The surface this nanobody covers is a patch of helices bordered by loops and a little strand, on an NTF2 domain-containing protein from rosids. It mixes hydrophobic side chains with polar groups and exposed backbone.

The target sequence: MAASIPEAPIPPPDVVGNAFVHQYYLILHQSPELVHRFYQDDSKLGRPEEGGIMSTTTTMHAINEKILSLGYGEFRAEITTVDSQESYDGGVLVLVTGYLTGNDNVRQKFTQSFFLAPQDKGYFVLNDVFRYVDDAKLQNGNLMLSIVLKVQPLLTRVRDG

The starting nanobody: QVQLVESGGGSVQPGESLRLSCQASGRISSLFVTAWYRQAPGKQRELVARIFHDGTTEYGDSAWGRFTISRDNTRNTVYLQMTSLNVEDTAVYYCNGLRVSRGPRFTLEEYWGRGTQVTVSS

This is the structural model for those sequences.
Amino acid sequence: MAASIPEAPIPPPDVVGNAFVHQYYLILHQSPELVHRFYQDDSKLGRPEEGGIMSTTTTMHAINEKILSLGYGEFRAEITTVDSQESYDGGVLVLVTGYLTGNDNVRQKFTQSFFLAPQDKGYFVLNDVFRYVDDAKLQNGNLMLSIVLKVQPLLTRVRDG
Amino acid sequence: QVQLVESGGGSVQPGESLRLSCQASGRISSLFVTAWYRQAPGKQRELVARIFHDGTTEYGDSAWGRFTISRDNTRNTVYLQMTSLNVEDTAVYYCNGLRVSRGPRFTLEEYWGRGTQVTVSS
């Protein structure tokens, strides 16, 4: 029956995701004018605008203009986590957290999701959604700590690790 | 283009050890990940161990605690040290490598060796 299809194993989703992230952020820093080549015309690139509204850019040409306008060549990425899942029709969902640090040495925490759609001998980015993450936990940490302190005297600290 | 050649297979008795070698024709350090898979007759090919470019290792369930993967960049070789072998370890062992393209297009170049037979029998 269908259980005997003898195809060579494809790389697992976590290997694909880690390899993609390694390559993507390297090119983003070194050669931002080439990053649009990870995409296709039907790809959607989501970026926050001033005021917090998420913009969506499509076509490779417009994606190139958007990426260049954001000046990523002036930033270096520090990747904290990469999580990947096998997804629809052989695609791979990738979630990234990390920091972008500019020439002013300000570290900005970010998260970014990619959907990698299969293509000949690889993948392209079909969806890309990026968000800076405020350190609101530090600002809202007093609220969460107040809730804990009001309910019980447990000293519960977030463990690093 | 990378060619992978396995060696070190053979026949052993239960409880014995073997070390498999996978030698690359190109630089082994250019591979994002190098892995050992195995396939016993009538079974699907399964992961045994893998080693990433940064030295991180992962093991399949059947190998955990008994097998060790390592890489020697100067000898351009990835090793699989197998200990406490049993009959269920009888299989063809394959070396596998994955290289990420250097350009902005994200392509994966996968390489397979021809395999080396390991037979465990009393």

Every structure and binding outcome here is computed, and none has been measured. Residues are numbered sequentially along each chain, without an antibody numbering scheme. Each design makes one or two replacements in the parent, the best binder so far, and takes its place only if predicted to be better.

Q: In the binder's CDR3, Gly103 hydrogen-bonds through its backbone to target Gln23. Phe106 lies against target Ala19, Phe20, Phe38 and Tyr123, and pairs backbones with Tyr123. Do Gly103 to Ser and Phe106 to Met together damage binding?

A: They do; predicted binding suffers badly, and the parent stays. No reliable pose emerges. Serine may restrict the loop, or methionine may fill the aromatic site poorly, but this design cannot separate the two.

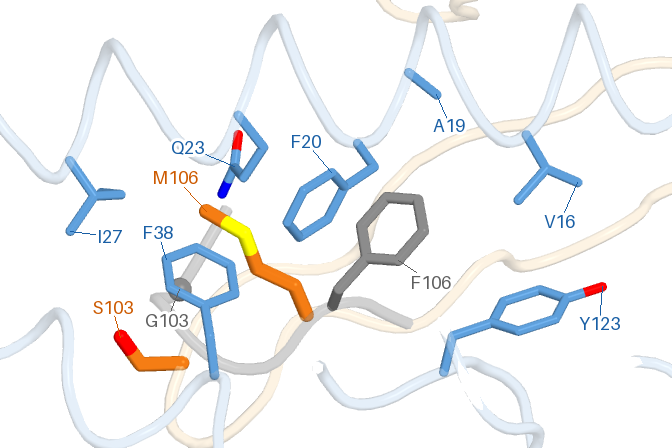
Gly103 to Ser and Phe106 to Met, laid onto the parent's pose, with old side chains gray, new ones orange and target residues, including Phe20, Gln23, Phe38 and Tyr123, blue. These views use one predicted model apiece and draw its polar contacts as dashes; the text goes by what most predictions agree on, which may be fewer bonds.

Q: Binder Leu108, in CDR3, touches target Tyr123 and shares a backbone hydrogen bond with target Lys121. After Leu108 to Met, how well does the nanobody bind?

A: Better, by prediction, and this becomes the parent. Methionine keeps both interactions and also reaches target Val16. Its flexible, unbranched chain probably settles more easily into this hydrophobic spot.

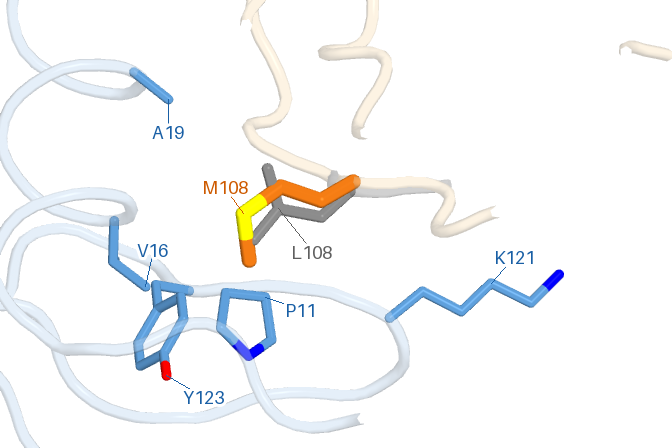
Leu108 to Met, with target Val16, Lys121 and Tyr123.

Q: Binder Phe106 still sits among target Ala19, Phe20, Phe38 and Tyr123. Would a Phe106 to Ser design bind better or worse than the parent?

A: Far worse, in the prediction, so the parent stands. The complex has no dependable pose. A small polar side chain presumably leaves the hydrophobic site empty, and with only one replacement made, we can identify Phe106 as a likely anchor.

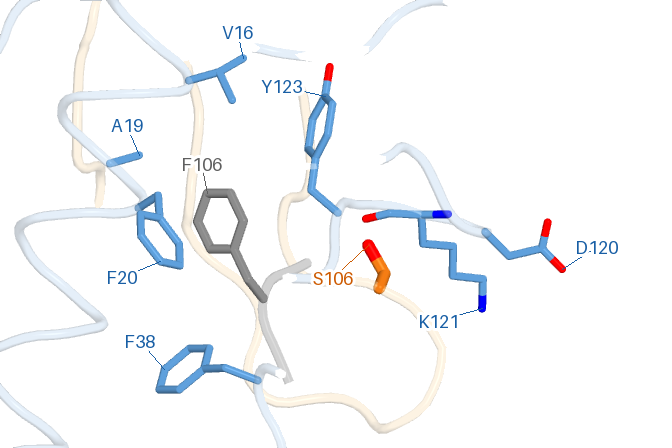
Phe106 to Ser, laid onto the parent's pose, with target Ala19, Phe20, Phe38 and Tyr123.

Q: Binder Pro104, in CDR3, rests on target Leu34, Arg37 and Phe38. With Pro104 to Ala, would you call the binder stronger or weaker?

A: Stronger, as modelled, and Ala104 carries forward. It keeps those neighbours and adds a backbone hydrogen bond with Phe38, while binder Leu98 settles against target Pro11. Proline lacks a backbone NH, so alanine probably helps by supplying one while staying small.

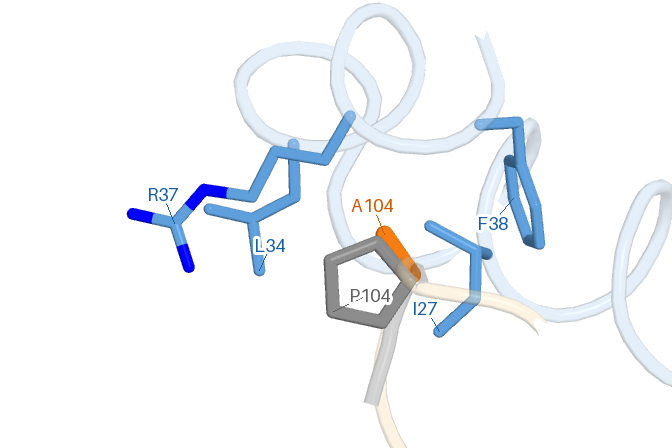
Pro104 to Ala, with target Leu34, Arg37 and Phe38.

Q: Binder Phe32, in CDR1, covers target Asn18, Ala19 and His22, while Val100 in CDR3 only grazes Ala19 and Gln23. What consequence do Phe32 to Val and Val100 to Phe have?

A: Predicted binding becomes much weaker, and neither is kept. The nanobody shifts: Val32 now meets target Val15, and Phe100 meets Val16, Ala19 and Tyr123. Binder Phe52 leaves Val15 for Pro11, and binder His53 loses His22. Removing one ring and adding another may unseat the binder, though either could be responsible.

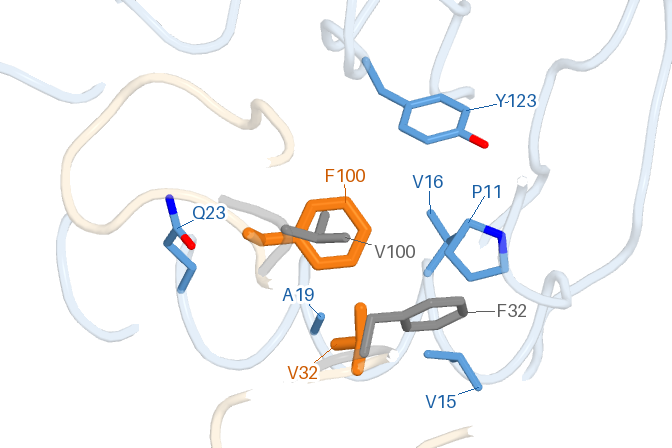
Phe32 to Val and Val100 to Phe, with the old binder laid onto the new pose, near target Val15, Val16, Ala19 and Tyr123.

Q: Binder His53, in CDR2, touches target His22, and Ala104 has its backbone bond to target Phe38. Do His53 to Thr and Ala104 to Val harm binding?

A: They do, severely in the prediction, and the parent remains. Thr53 finds no lasting contact, and binder Phe32 also slips off His22. Val104 adds target Ile27 to its neighbours but loses the backbone bond. Both the uncovered histidine and the branched valine are plausible causes.

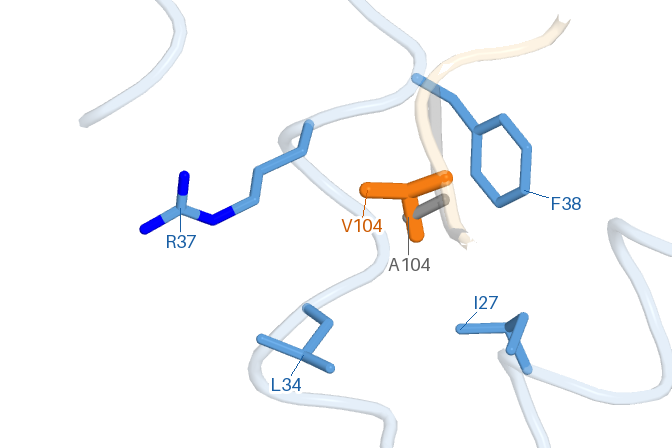
Ala104 to Val, with target Ile27, Leu34, Arg37 and Phe38.

Q: In CDR3, binder Leu98 touches target Pro11, and Val100 skims Ala19 and Gln23. After Leu98 to Phe and Val100 to Ile, how good is the binder?

A: Better than before, by prediction, and both enter the parent. Phe98 spans target Pro11 and Val15, while Ile100 only brushes Ala19, His22 and Gln23. Binder Met108 gives up Tyr123. Broader hydrophobic cover from the ring is a plausible reason, though the replacements arrive together.

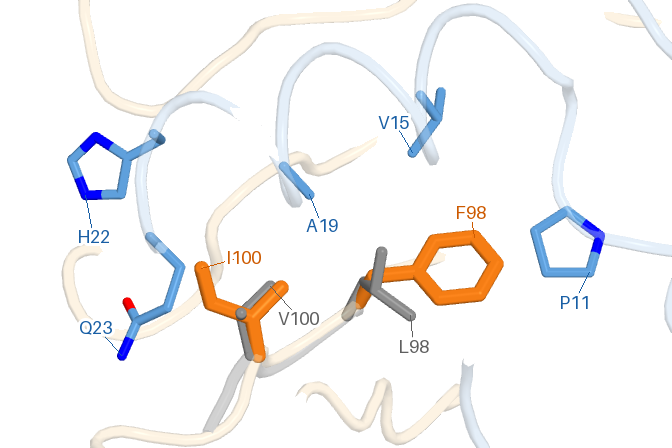
Leu98 to Phe and Val100 to Ile, with target Pro11, Val15, Ala19, His22 and Gln23.

Q: Binder Phe52, in CDR2, lies on target Val15, and Arg105 in CDR3 lightly touches target Arg37, Gln119 and Asp120. Would you order a design with Phe52 to Leu and Arg105 to Trp over the parent?

A: No; predicted binding drops steeply, and we keep the parent. Leu52 has no steady hold on the target, and Trp105 leans on Arg37. The loss may come from the shorter reach at 52, from a bulky ring in polar surroundings at 105, or from both.

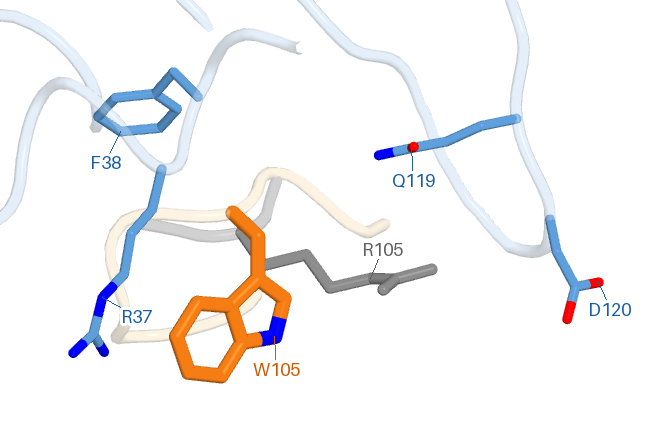
Arg105 to Trp, with target Arg37, Gln119 and Asp120.

Q: Binder Met108 touches target Val16 and keeps its backbone bond with Lys121. Would Met108 to Tyr make a stronger or weaker binder?

A: Weaker, as computed, so methionine stays. Tyrosine preserves the bond and meets target Pro11, Lys121, Gly122 and Tyr123, but leaves Val16. A rigid ring seems to fit here less well than a pliable chain, even though it touches more of the target.

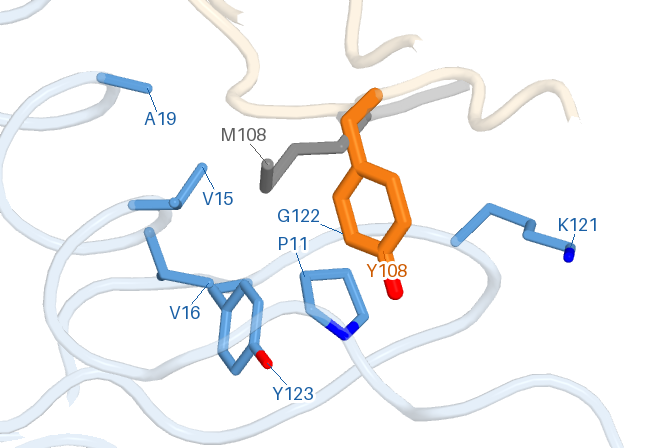
Met108 to Tyr, with target Pro11, Val16, Lys121, Gly122 and Tyr123.

Q: Binder Glu110, in CDR3, just reaches target Pro9. What does Glu110 to Asp do to binding?

A: Predicted binding weakens, and Glu110 stays. Aspartate has the same charge and the same faint touch on Pro9, so the contacts do not explain this result.

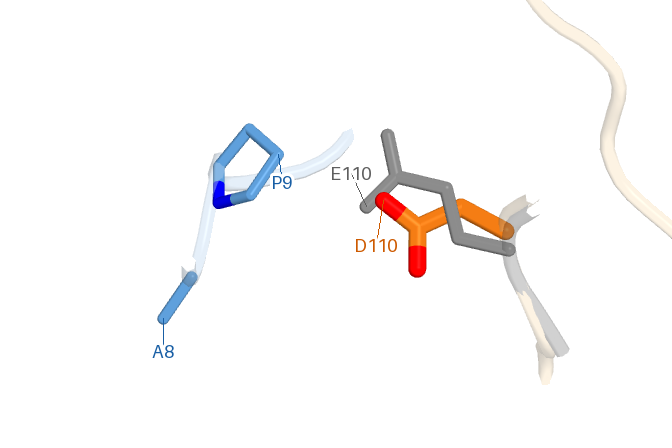
Glu110 to Asp, with target Ala8 and Pro9.

Q: Binder Phe52 rests on target Val15, and Arg102 in CDR3 hydrogen-bonds through its backbone to target Gln23. Do Phe52 to Tyr and Arg102 to Lys damage binding?

A: They don't; predicted binding improves, and this is the new parent. Tyr52 lies against target Asn18 and hydrogen-bonds to it, while Lys102 keeps the Gln23 bond. Binder Glu58 also no longer sits close to the like charge of target Asp14. The new bond and the eased repulsion could both help, but neither replacement is tested alone.

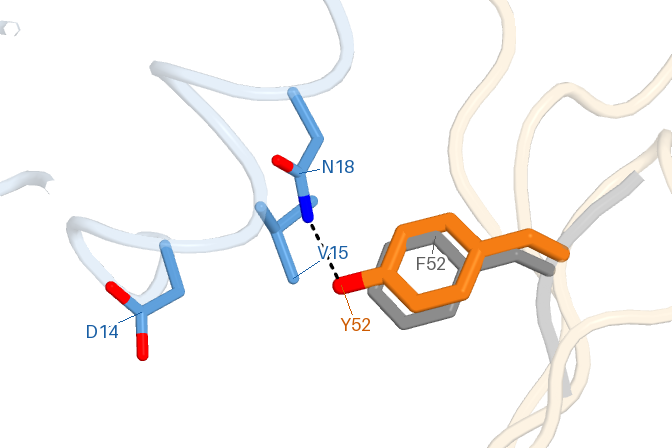
Phe52 to Tyr, with target Asp14, Val15 and Asn18.

Q: Binder Tyr52 now holds target Asn18. After Tyr52 to Asp, how well does the nanobody bind?

A: Less well, in the prediction, so tyrosine remains. Asp52 makes no stable contact. Binder Arg50 gains a salt bridge with target Asp14, but Glu58 again approaches that acid, and binder Arg105 loses its hydrogen bond to the backbone of target Asp120. Aspartate is probably too short, and its charge unwelcome near Asp14.

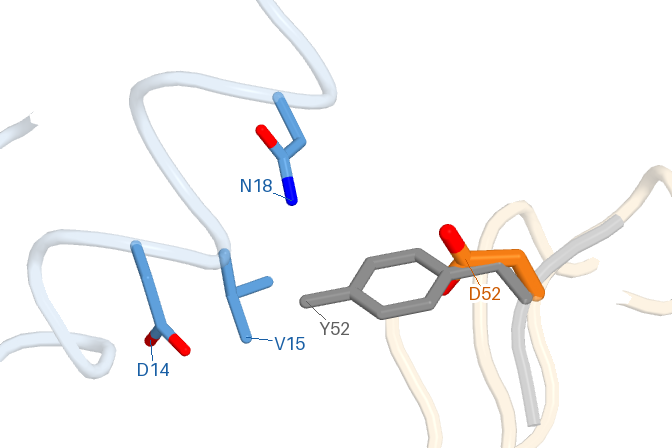
Tyr52 to Asp, with target Asp14, Val15 and Asn18.

Q: Binder Ala104 nestles against target Leu34, Arg37 and Phe38, while Tyr111 in CDR3 has no consistent target contact. Would Ala104 to Trp with Tyr111 to Phe bind better or worse?

A: Worse, as modelled, and neither is kept. Trp104 retains only Arg37 and loses the backbone bond to Phe38, and binder Lys102 lets go of target Gln23. Phe111 stays off the target. Tryptophan looks too large for the site, although an indirect effect from 111 remains possible.

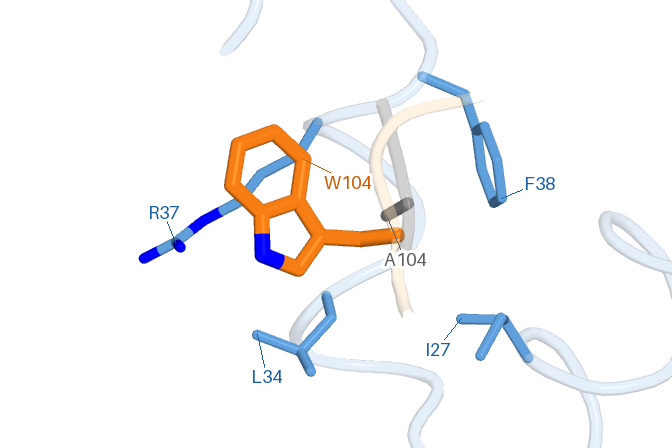
Ala104 to Trp, with target Leu34, Arg37 and Phe38.

Q: Binder His53 touches target His22, and Met108 lies on target Val15 and Val16. With His53 to Phe and Met108 to Phe, is the binder stronger or weaker?

A: Much weaker, by prediction, and the parent holds. Phe53 still touches His22. Phe108 keeps the Lys121 bond and meets target Pro11, Val16, Ala19 and Tyr123, but binder Phe98 loses Val15 and Arg105 loses Asp120. A ring at 108 may crowd its neighbours, consistent with the tyrosine result, though Phe53 could share the blame.

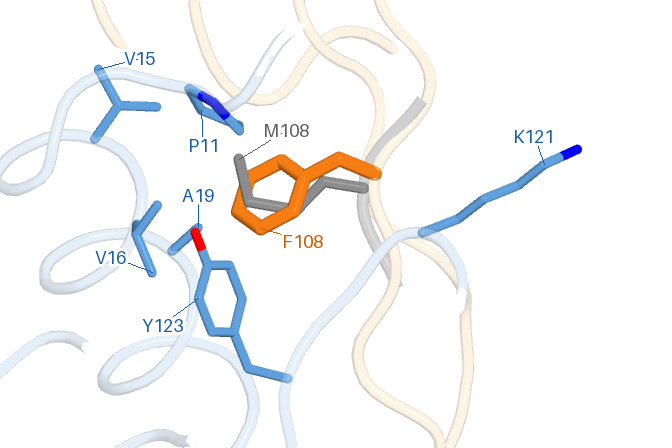
Met108 to Phe, with target Pro11, Val15, Val16, Ala19 and Tyr123.

Q: Binder Phe32 covers target Asn18, Ala19 and His22, and Tyr111 has no regular partner on the target. What follows from Phe32 to Leu and Tyr111 to His?

A: Predicted binding becomes far weaker, so both are dropped. Neither new residue holds the target, and hydrogen bonds vanish from binder Tyr52 to Asn18, Lys102 to Gln23 and Arg105 to Asp120. The flat ring at 32 may brace the wider interface, though it is never replaced alone.

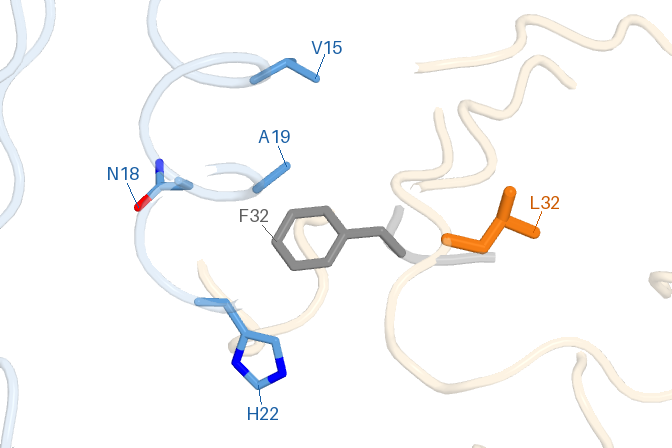
Phe32 to Leu, with target Asn18, Ala19 and His22.

Q: Binder Ala104 fits beside target Leu34, Arg37 and Phe38, bonded to the last through its backbone. Does Ala104 to Asn hurt binding?

A: It does; predicted binding suffers, and alanine stays. Asn104 touches only Arg37, the Phe38 bond disappears, and binder Arg105 loses Asp120. Like valine and tryptophan, asparagine probably takes too much room for the backbones to pair, and its polarity suits Leu34 and Phe38 poorly.

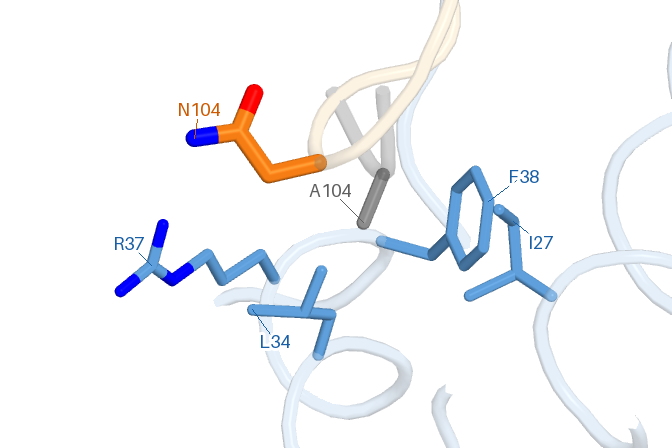
Ala104 to Asn, with target Leu34, Arg37 and Phe38.

Q: Binder Ile100 brushes target Ala19, His22 and Gln23. After Ile100 to Val, how well does the nanobody bind?

A: About as well as before, by prediction, so the parent keeps isoleucine. Valine rests on Ala19, and the extra carbon seems to matter little. This suggests that Phe98 supplied most of the gain when it arrived with Ile100.

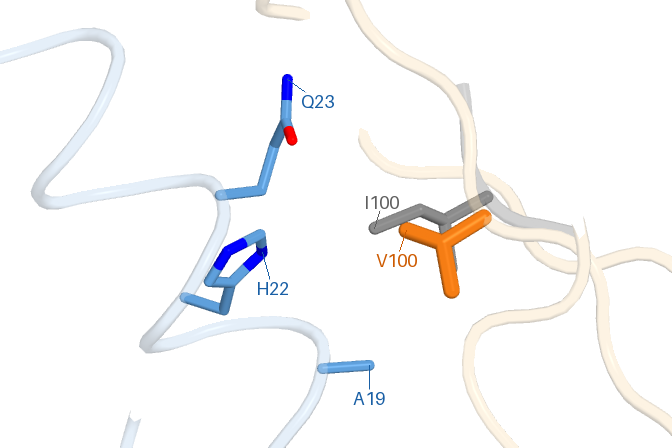
Ile100 to Val, with target Ala19, His22 and Gln23.

The best design overall carries Phe52 to Tyr, Leu98 to Phe, Val100 to Ile, Arg102 to Lys, Pro104 to Ala and Leu108 to Met. It is predicted to bind far better than the start, with a confidently modelled interface.

Its sequence: QVQLVESGGGSVQPGESLRLSCQASGRISSLFVTAWYRQAPGKQRELVARIYHDGTTEYGDSAWGRFTISRDNTRNTVYLQMTSLNVEDTAVYYCNGFRISKGARFTMEEYWGRGTQVTVSS

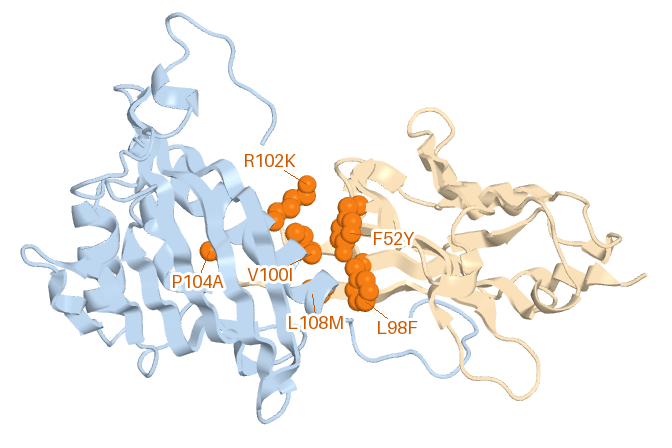
The whole final complex, with the target pale blue, the binder pale orange and side chains that differ from the start as orange spheres.

So what does this target want? The predictions favor a CDR3 anchored by phenylalanine at 106, among target Ala19, Phe20, Phe38 and Tyr123. Around it runs a series of hydrogen bonds from the binder's backbone: 101 through 103 to target Gln23, 104 to Phe38, 106 to Tyr123 and 108 to Lys121. Position 104 does best with a small side chain and a free NH, and 108 with flexible methionine against target Val15 and Val16. Position 100 accepts valine or isoleucine.

On the evidence of paired replacements, the predictions also favor rings along the target helix: Phe98 over Pro11, Pro12 and Val15, Phe32 over Asn18, Ala19 and His22, Tyr52 bonded to Asn18, and His53 beside His22. They disfavor a small polar residue at 106, bulk at 104, rings at 108, smaller side chains at 32 or 52, an acid near target Asp14 and, for unclear reasons, aspartate at 110.